The target is an esterase from Bacteroidales.

Target sequence: MKVLFIHGLASSGVYKMASSLRILLKGSEVIAPDVPINPHEALDLLEGICRDDLPDLIVGLSLGGFWAQKLRGHRKILVNPDFHISRLLRTMTGEREYLSPRRDGALTFTVTDAMCDEYARLEAAQFDGLSPEEIALTTGMFADRDELVNCKDEFDRFYPRRAHTYPGTHLPNYPEIKKYILPVIESGL

Starting binder sequence: MSARMEKIIKRLIKRLGSEEAYEAFVRRQMGGPASELSDRNVLYLAAYYFDENDPDDPNNPADD

The two are predicted to dock like this:
Amino acid sequence: MKVLFIHGLASSGVYKMASSLRILLKGSEVIAPDVPINPHEALDLLEGICRDDLPDLIVGLSLGGFWAQKLRGHRKILVNPDFHISRLLRTMTGEREYLSPRRDGALTFTVTDAMCDEYARLEAAQFDGLSPEEIALTTGMFADRDELVNCKDEFDRFYPRRAHTYPGTHLPNYPEIKKYILPVIESGL
Amino acid sequence: MSARMEKIIKRLIKRLGSEEAYEAFVRRQMGGPASELSDRNVLYLAAYYFDENDPDDPNNPADD
Repeated sequence: MKVLFIHGLASSGVYKMASSLRILLKGSEVIAPDVPINPHEALDLLEGICRDDLPDLIVGLSLGGFWAQKLRGHRKILVNPDFHISRLLRTMTGEREYLSPRRDGALTFTVTDAMCDEYARLEAAQFDGLSPEEIALTTGMFADRDELVNCKDEFDRFYPRRAHTYPGTHLPNYPEIKKYILPVIESGL
Repeated sequence: MSARMEKIIKRLIKRLGSEEAYEAFVRRQMGGPASELSDRNVLYLAAYYFDENDPDDPNNPADD
């Protein structure tokens, strides 16, 4: 199986969930790119991976869940997706430090008002044109103690009966991935 | 600021080692003083900091 893992804001492809998936999904390849903050560059990169590598599954965490949803025609698991990241980004304009190492050695990224406007435009349209086929490809995993992001009610409006709730916080650790997320991944094999 | 947010901030200060270290961390990540943080800003910083230092996660990249 080929898995595309999409990390959250200020993170990278070396984020520990990618390693957890490699351990738990023996014999599978996990592609975990460093996603640019610029939304057009991010989408171009991710769509290119989908065309070239044809992943069997996309796993998106937080902001990566927003991206995973937009990659139509693939089975996807959205883990605590943040459908409104522009709200946080608007408070972070300027040069900001990455929270995880980037493969190119970059230490900072820049958030502009124009970038926030573009995220807001993409967010406003993110649920447009959902077909029954696309809904059936999508699963949402929502931690019951997620104090940072609370998008489950919004997800349920557009993806009826596609959400799972599990005990946890915004960013799942290895035991939580193994116990709650892995069974959902494996049930679709 | 709620009692819940004050508790999270106190825990974050303790893990960073001092109020001074917390202020420096906030300025690097958010571009301004801790006094200007919204609750969502605090939750964002705490979520990522505690995840990176989660004692129950054997796959933490670990501080260098």

All structures and binding outcomes here are computed predictions, not measurements.

## Trial 1: R4K/R28Y/D57L

In the starting binder, the first incumbent, R4, R28 and D57 form salt bridges with the target's E147, E97 and K16, respectively. Against the incumbent, R4K/R28Y/D57L loses heavily on predicted affinity. No reliable pose emerges. Removing two charges that pair with the target may be responsible, but no change is isolated.

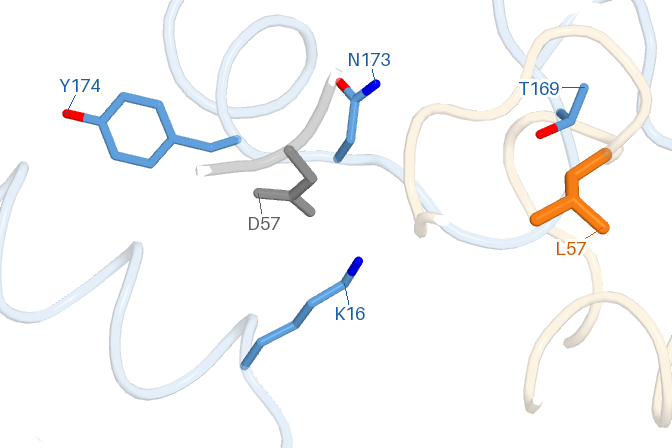
D57L, overlaid on the earlier pose near target K16, N173 and Y174, with the old side chain gray, the new orange and target residues blue. Here and below, any dashes link polar atoms that lie close in one sampled model; the text goes by what most predictions agree on, which may be fewer bonds.

## Trial 2: Q29H

Binder Q29, in helix 2, only grazes target M92, R96, E97 and L99. The predicted binding outcome for Q29H is a wash, so the incumbent stays. Histidine hydrogen-bonds to the target's E97 backbone and packs against E97 and L99, but these contacts bring no evident benefit.

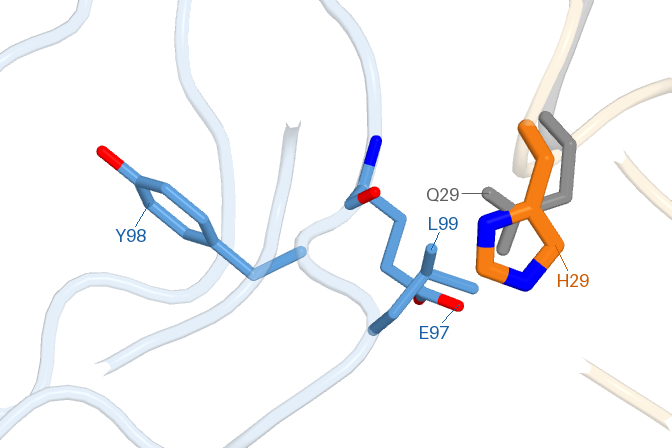
Q29H beside target E97, Y98 and L99.

## Trial 3: Y48H

Binder Y48, in helix 3, rests against target L99 and L171. Relative to the incumbent, Y48H makes the predicted interaction stronger, and it is carried forward. Histidine keeps both contacts, while binder R28 loses its salt bridge to target E97. The smaller ring may fit better between the leucines, though the contacts do not explain the gain.

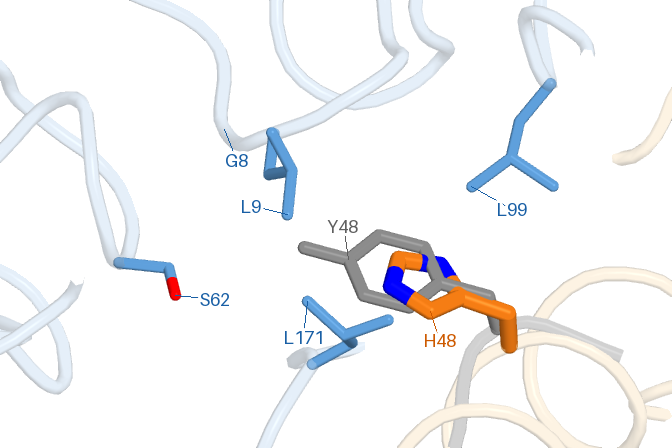
Y48H with target L9, L99 and L171.

## Trial 4: I8R/Q29H/G31K

Binder I8 brushes target E147, while Q29 and G31 lightly touch the region around target R96. With I8R/Q29H/G31K, the modelled hold on the target is looser. R8 gains a salt bridge to target E147 and K31 a backbone hydrogen bond to target T91, but the pose shifts. Binder R40, N41 and L43 lose contacts, suggesting that the new bonds come at the expense of helix 3.

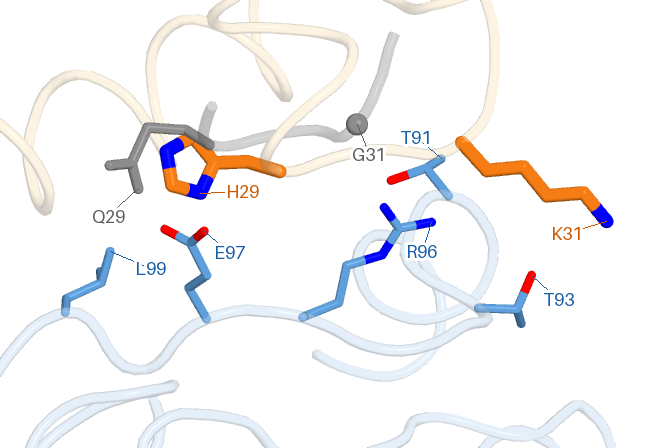
Q29H and G31K near target T91, R96, E97 and L99.

## Trial 5: N41D

Binder N41, in helix 3, hydrogen-bonds to target T91. Against the incumbent, the N41D variant loses badly on predicted affinity. The model cannot place it with confidence. Aspartate is similar in size but charged and unable to donate a side-chain hydrogen bond, so this site probably needs a neutral amide.

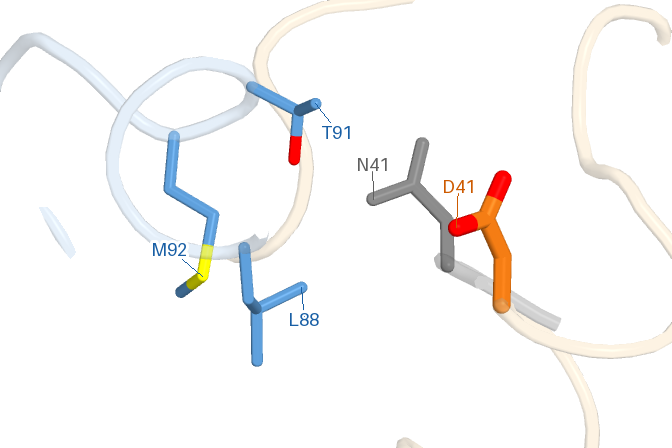
N41D near target L88, T91 and M92.

## Trial 6: R28L/S38A/D56Q

The incumbent's R28, S38 and D56 make only glancing contact with target E97, T91 and N173/P175, respectively. The predicted binding outcome for R28L/S38A/D56Q is a large loss. The replacements graze the same residues, so the contacts offer no explanation.

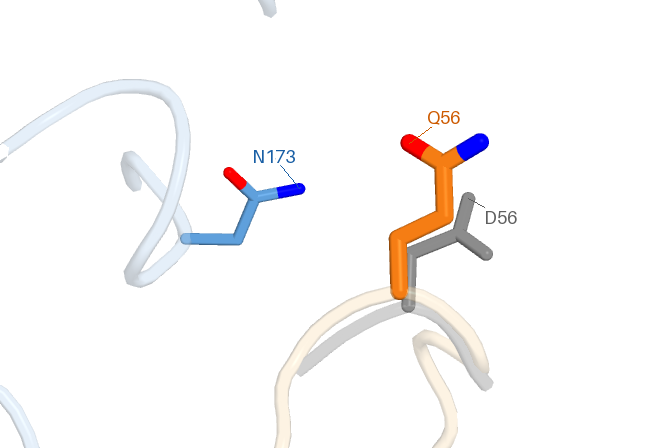
D56Q beside target N173.

## Trial 7: R28V/L43R/Y44R

Binder R28 skims target E97. In helix 3, L43 packs against target E147 and L148, and Y44 against L9, L88, M92 and L148. R28V/L43R/Y44R makes the predicted interaction much weaker. No dependable pose results. Pushing two charges into a largely hydrophobic patch is a plausible cause, although R28V may contribute.

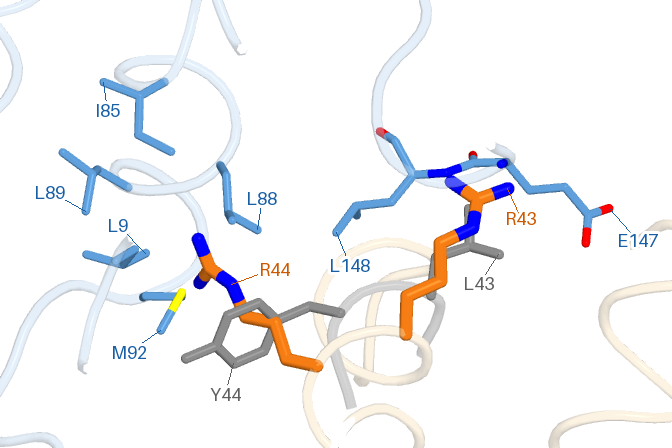
L43R and Y44R, overlaid on the earlier pose near target L9, L88, M92, E147 and L148.

## Trial 8: R4S/M30N/R40N

Binder R4 pairs with target E147, M30 contacts target M92 and R96, and R40 lies against target R87 and L88. Under R4S/M30N/R40N, the computed hold is far looser. The binding pose is uncertain. Three shorter polar side chains probably give up both a salt bridge and nonpolar packing, in unknown proportions.

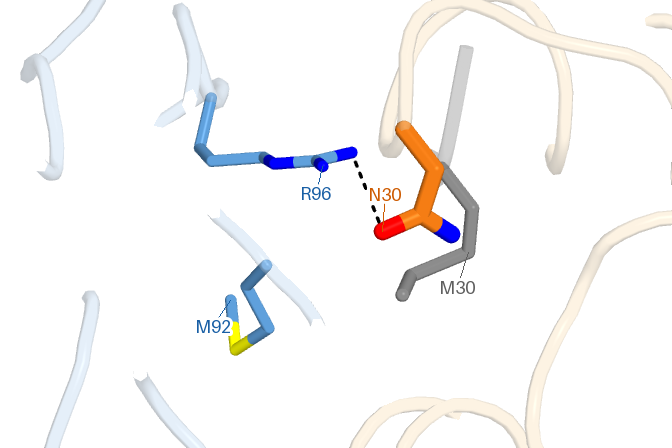
M30N near target M92 and R96.

## Trial 9: I8V/A47E/N60D

Binder I8 grazes target E147, A47 lies close to target L148 and L171, and N60 hydrogen-bonds to target K16. The I8V/A47E/N60D variant falls far behind the incumbent on predicted affinity. It has no convincing pose. A bulky, charged glutamate beside two leucines is one suspect, but it is not tested alone.

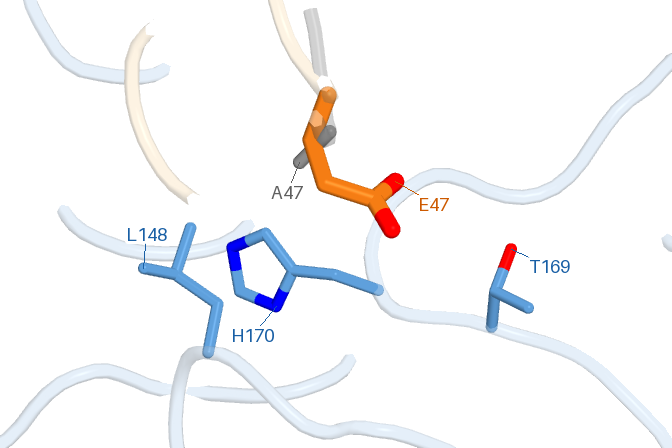
A47E near target L148, T169 and H170.

## Trial 10: K14E/M30I/A62L

Binder K14 and A62 have no lasting target contact, while M30 packs against target M92 and makes a backbone hydrogen bond to R96. The predicted binding outcome for K14E/M30I/A62L is a gain, and this variant becomes the incumbent.

E14 stays clear of the target, I30 keeps only the hydrogen bond, and L62 brushes target R145, E147 and T169. Binder R27 and R28 gain backbone hydrogen bonds to target R96 and E97, while binder D54 and D57 lose contacts. Better seating of helix 2 may explain the result, but the three changes share the credit.

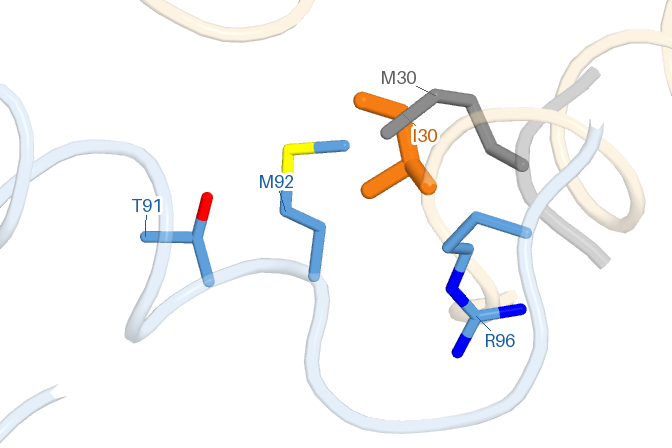
M30I near target T91, M92 and R96.

## Trial 11: I30V/N41Q/D51E

Binder I30 bonds to target R96 and N41 to target T91. D51 hydrogen-bonds to target Y15 and K16, forms a salt bridge with K16 and touches L171. Relative to the incumbent, I30V/N41Q/D51E makes the predicted interaction weaker.

V30 trades its hydrogen bond for packing on target M92, and Q41 reaches the T91 backbone. E51 keeps the salt bridge but loses both hydrogen bonds, and binder H48 leaves target L171. Despite new contacts from binder E52, the longer side chains may disturb the fit of helix 3.

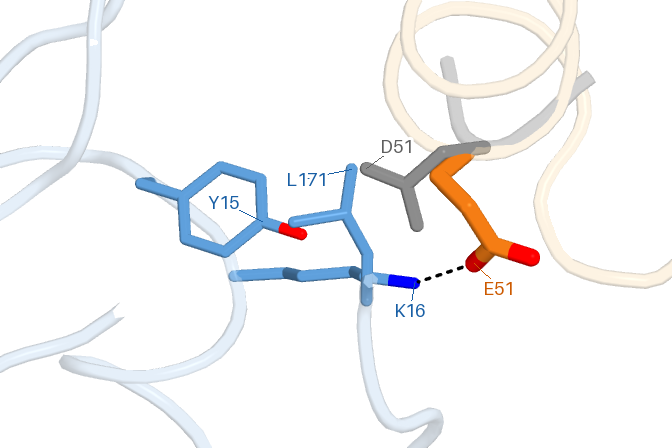
D51E near target Y15, K16 and L171.

## Trial 12: Q29H/R40T/Y44F

Binder Q29 grazes the target around E97. R40 forms a salt bridge with target D82 and contacts L88 and L148, while Y44 packs against target L9 and L88. With Q29H/R40T/Y44F, the modelled hold is tighter, and all three changes are kept.

H29 bonds to the target's E97 backbone and packs against E97 and L99. T40 retains only the L88 contact, while F44 adds target L99 and L148. Shedding the tyrosine hydroxyl plausibly suits this leucine-rich patch, though its contribution is not isolated.

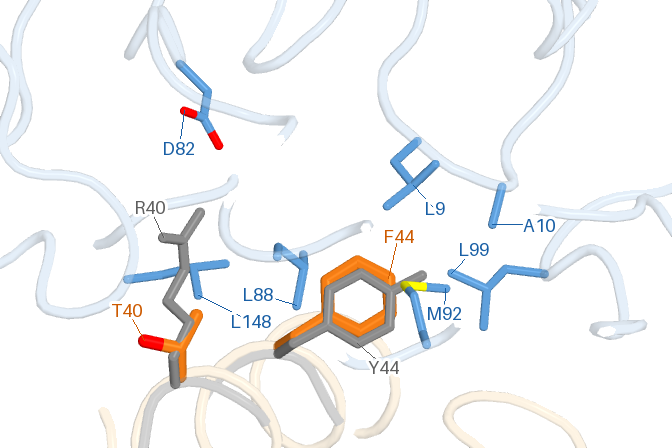
Y44F and R40T among target L9, D82, L88, L99 and L148.

## Trial 13: K10D

Binder K10, in helix 1, has no persistent target contact. Against the incumbent, K10D ties on predicted affinity and is not adopted. Aspartate makes no steady contact either, which probably explains why reversing the charge matters so little.

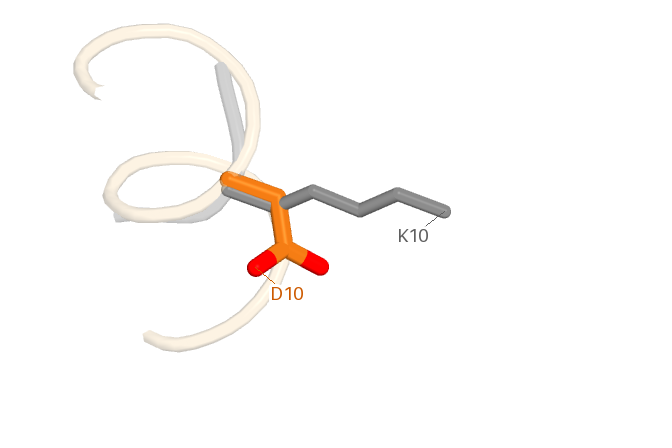
K10D, with no target residue close enough to be drawn.

## Trial 14: R28E/H29V/F44I

Binder R28 now forms a salt bridge with target E97, H29 bonds to that residue's backbone, and F44 contacts four target leucines. The predicted binding outcome for R28E/H29V/F44I is a severe loss. No trustworthy pose is found. Glutamate could repel target E97, and the other changes remove rings that supply packing; any of these could matter.

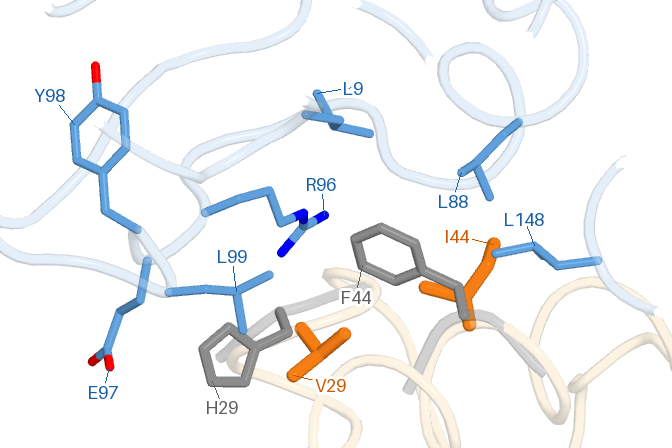
H29V and F44I, overlaid on the earlier pose near target L9, L88, E97, L99 and L148.

## Trial 15: L43N

Binder L43 packs against target E147 and L148. Relative to the incumbent, L43N makes the predicted interaction far weaker. Asparagine keeps both contacts and adds a hydrogen bond to the E147 backbone. Elsewhere, binder D63 loses its salt bridge to target R145, and binder D57 regains one to K16. The new bond probably cannot repay the loss of hydrophobic surface against target L148.

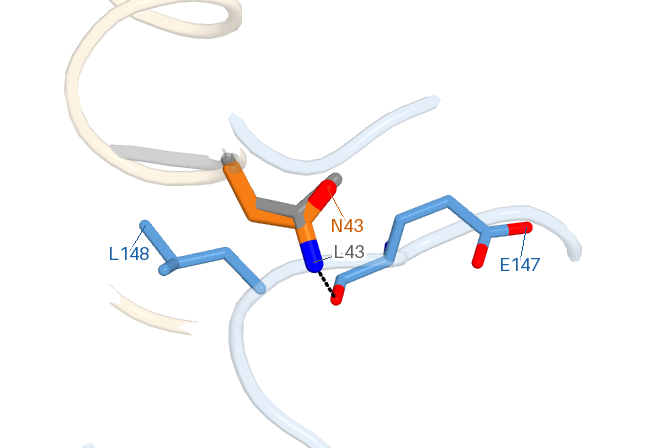
L43N beside target E147 and L148.

## Trial 16: R28Y

Binder R28 engages target E97 through packing, a salt bridge and a backbone hydrogen bond. With R28Y alone, the computed hold is much looser. The pose becomes unreliable. A positive charge near E97 seems to matter, although trial 3 shows that the salt bridge itself need not always form.

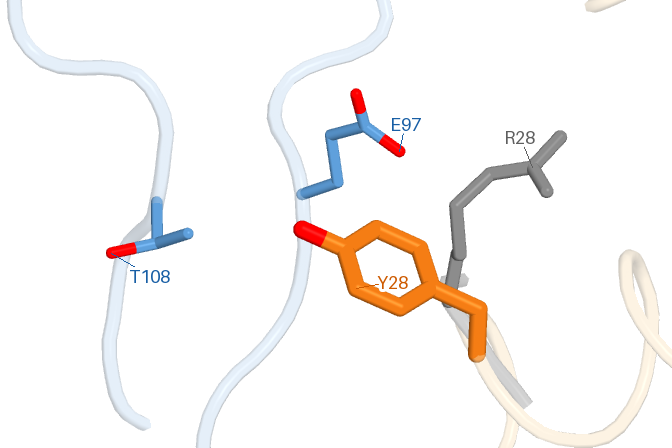
R28Y near target E97 and T108.

## Trial 17: H29Q/H48Y/L62A

Binder H29 contacts target E97 and L99, H48 packs against target L99 and L171, and L62 brushes the target near R145. H29Q/H48Y/L62A restores three starting residues and loses heavily to the incumbent on predicted affinity.

Q29 retains only the L99 packing, Y48 keeps both leucines, and A62 has no steady contact. Binder R27 and D63 lose their bonds to target R96 and R145, though binder D57 again pairs with K16. The loss agrees with trial 3, but cannot be assigned to H48Y alone.

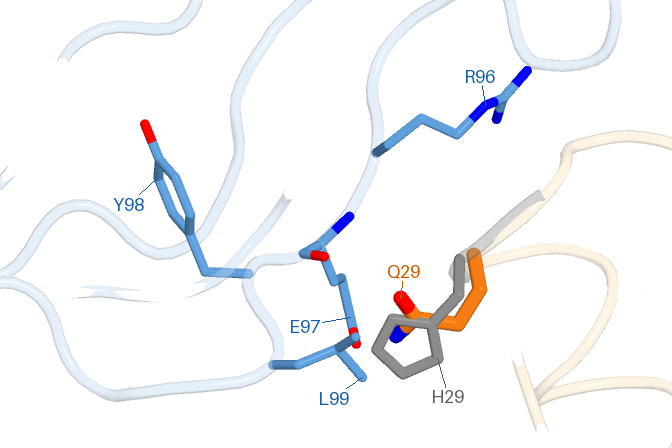
H29Q beside target R96, E97, Y98 and L99.

## The final design and the target's preferences

The best design comes from trial 12 and carries K14E/Q29H/M30I/R40T/Y44F/Y48H/A62L. It has a confidently modelled interface and is predicted to bind far better than the starting binder.

Final binder sequence: MSARMEKIIKRLIERLGSEEAYEAFVRRHIGGPASELSDTNVLFLAAHYFDENDPDDPNNPLDD

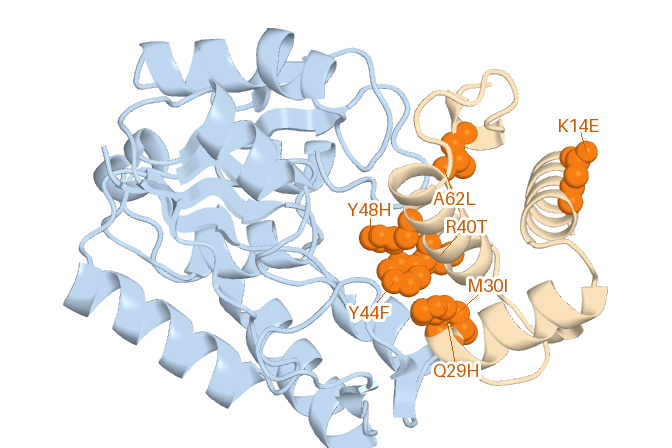
The final complex, with the target pale blue, the binder pale orange and side chains that differ from the start as orange spheres.

The predictions favor a helix 3 that covers the target's leucines, with hydrophobic L43 against L148, aromatic F44 among L9, L88, L99 and L148, and histidine rather than tyrosine at 48, against L99 and L171. Polar anchors flank this core: the binder's neutral N41 at target T91 and its short, acidic D51 at target Y15 and K16. Binder residues 27 to 30 hydrogen-bond along the target's R96 and E97, with arginine preferred at 28, while binder R4 and D63 pair with target E147 and R145.

Single changes argue against a negative charge at binder position 41, a polar residue at 43 and tyrosine at 28. Combined changes warn, less firmly, against any other replacement of R28, charges at 44 or 47, and longer side chains at 41 and 51. Extra hydrogen bonds or salt bridges are not favored when they cost packing along helix 3.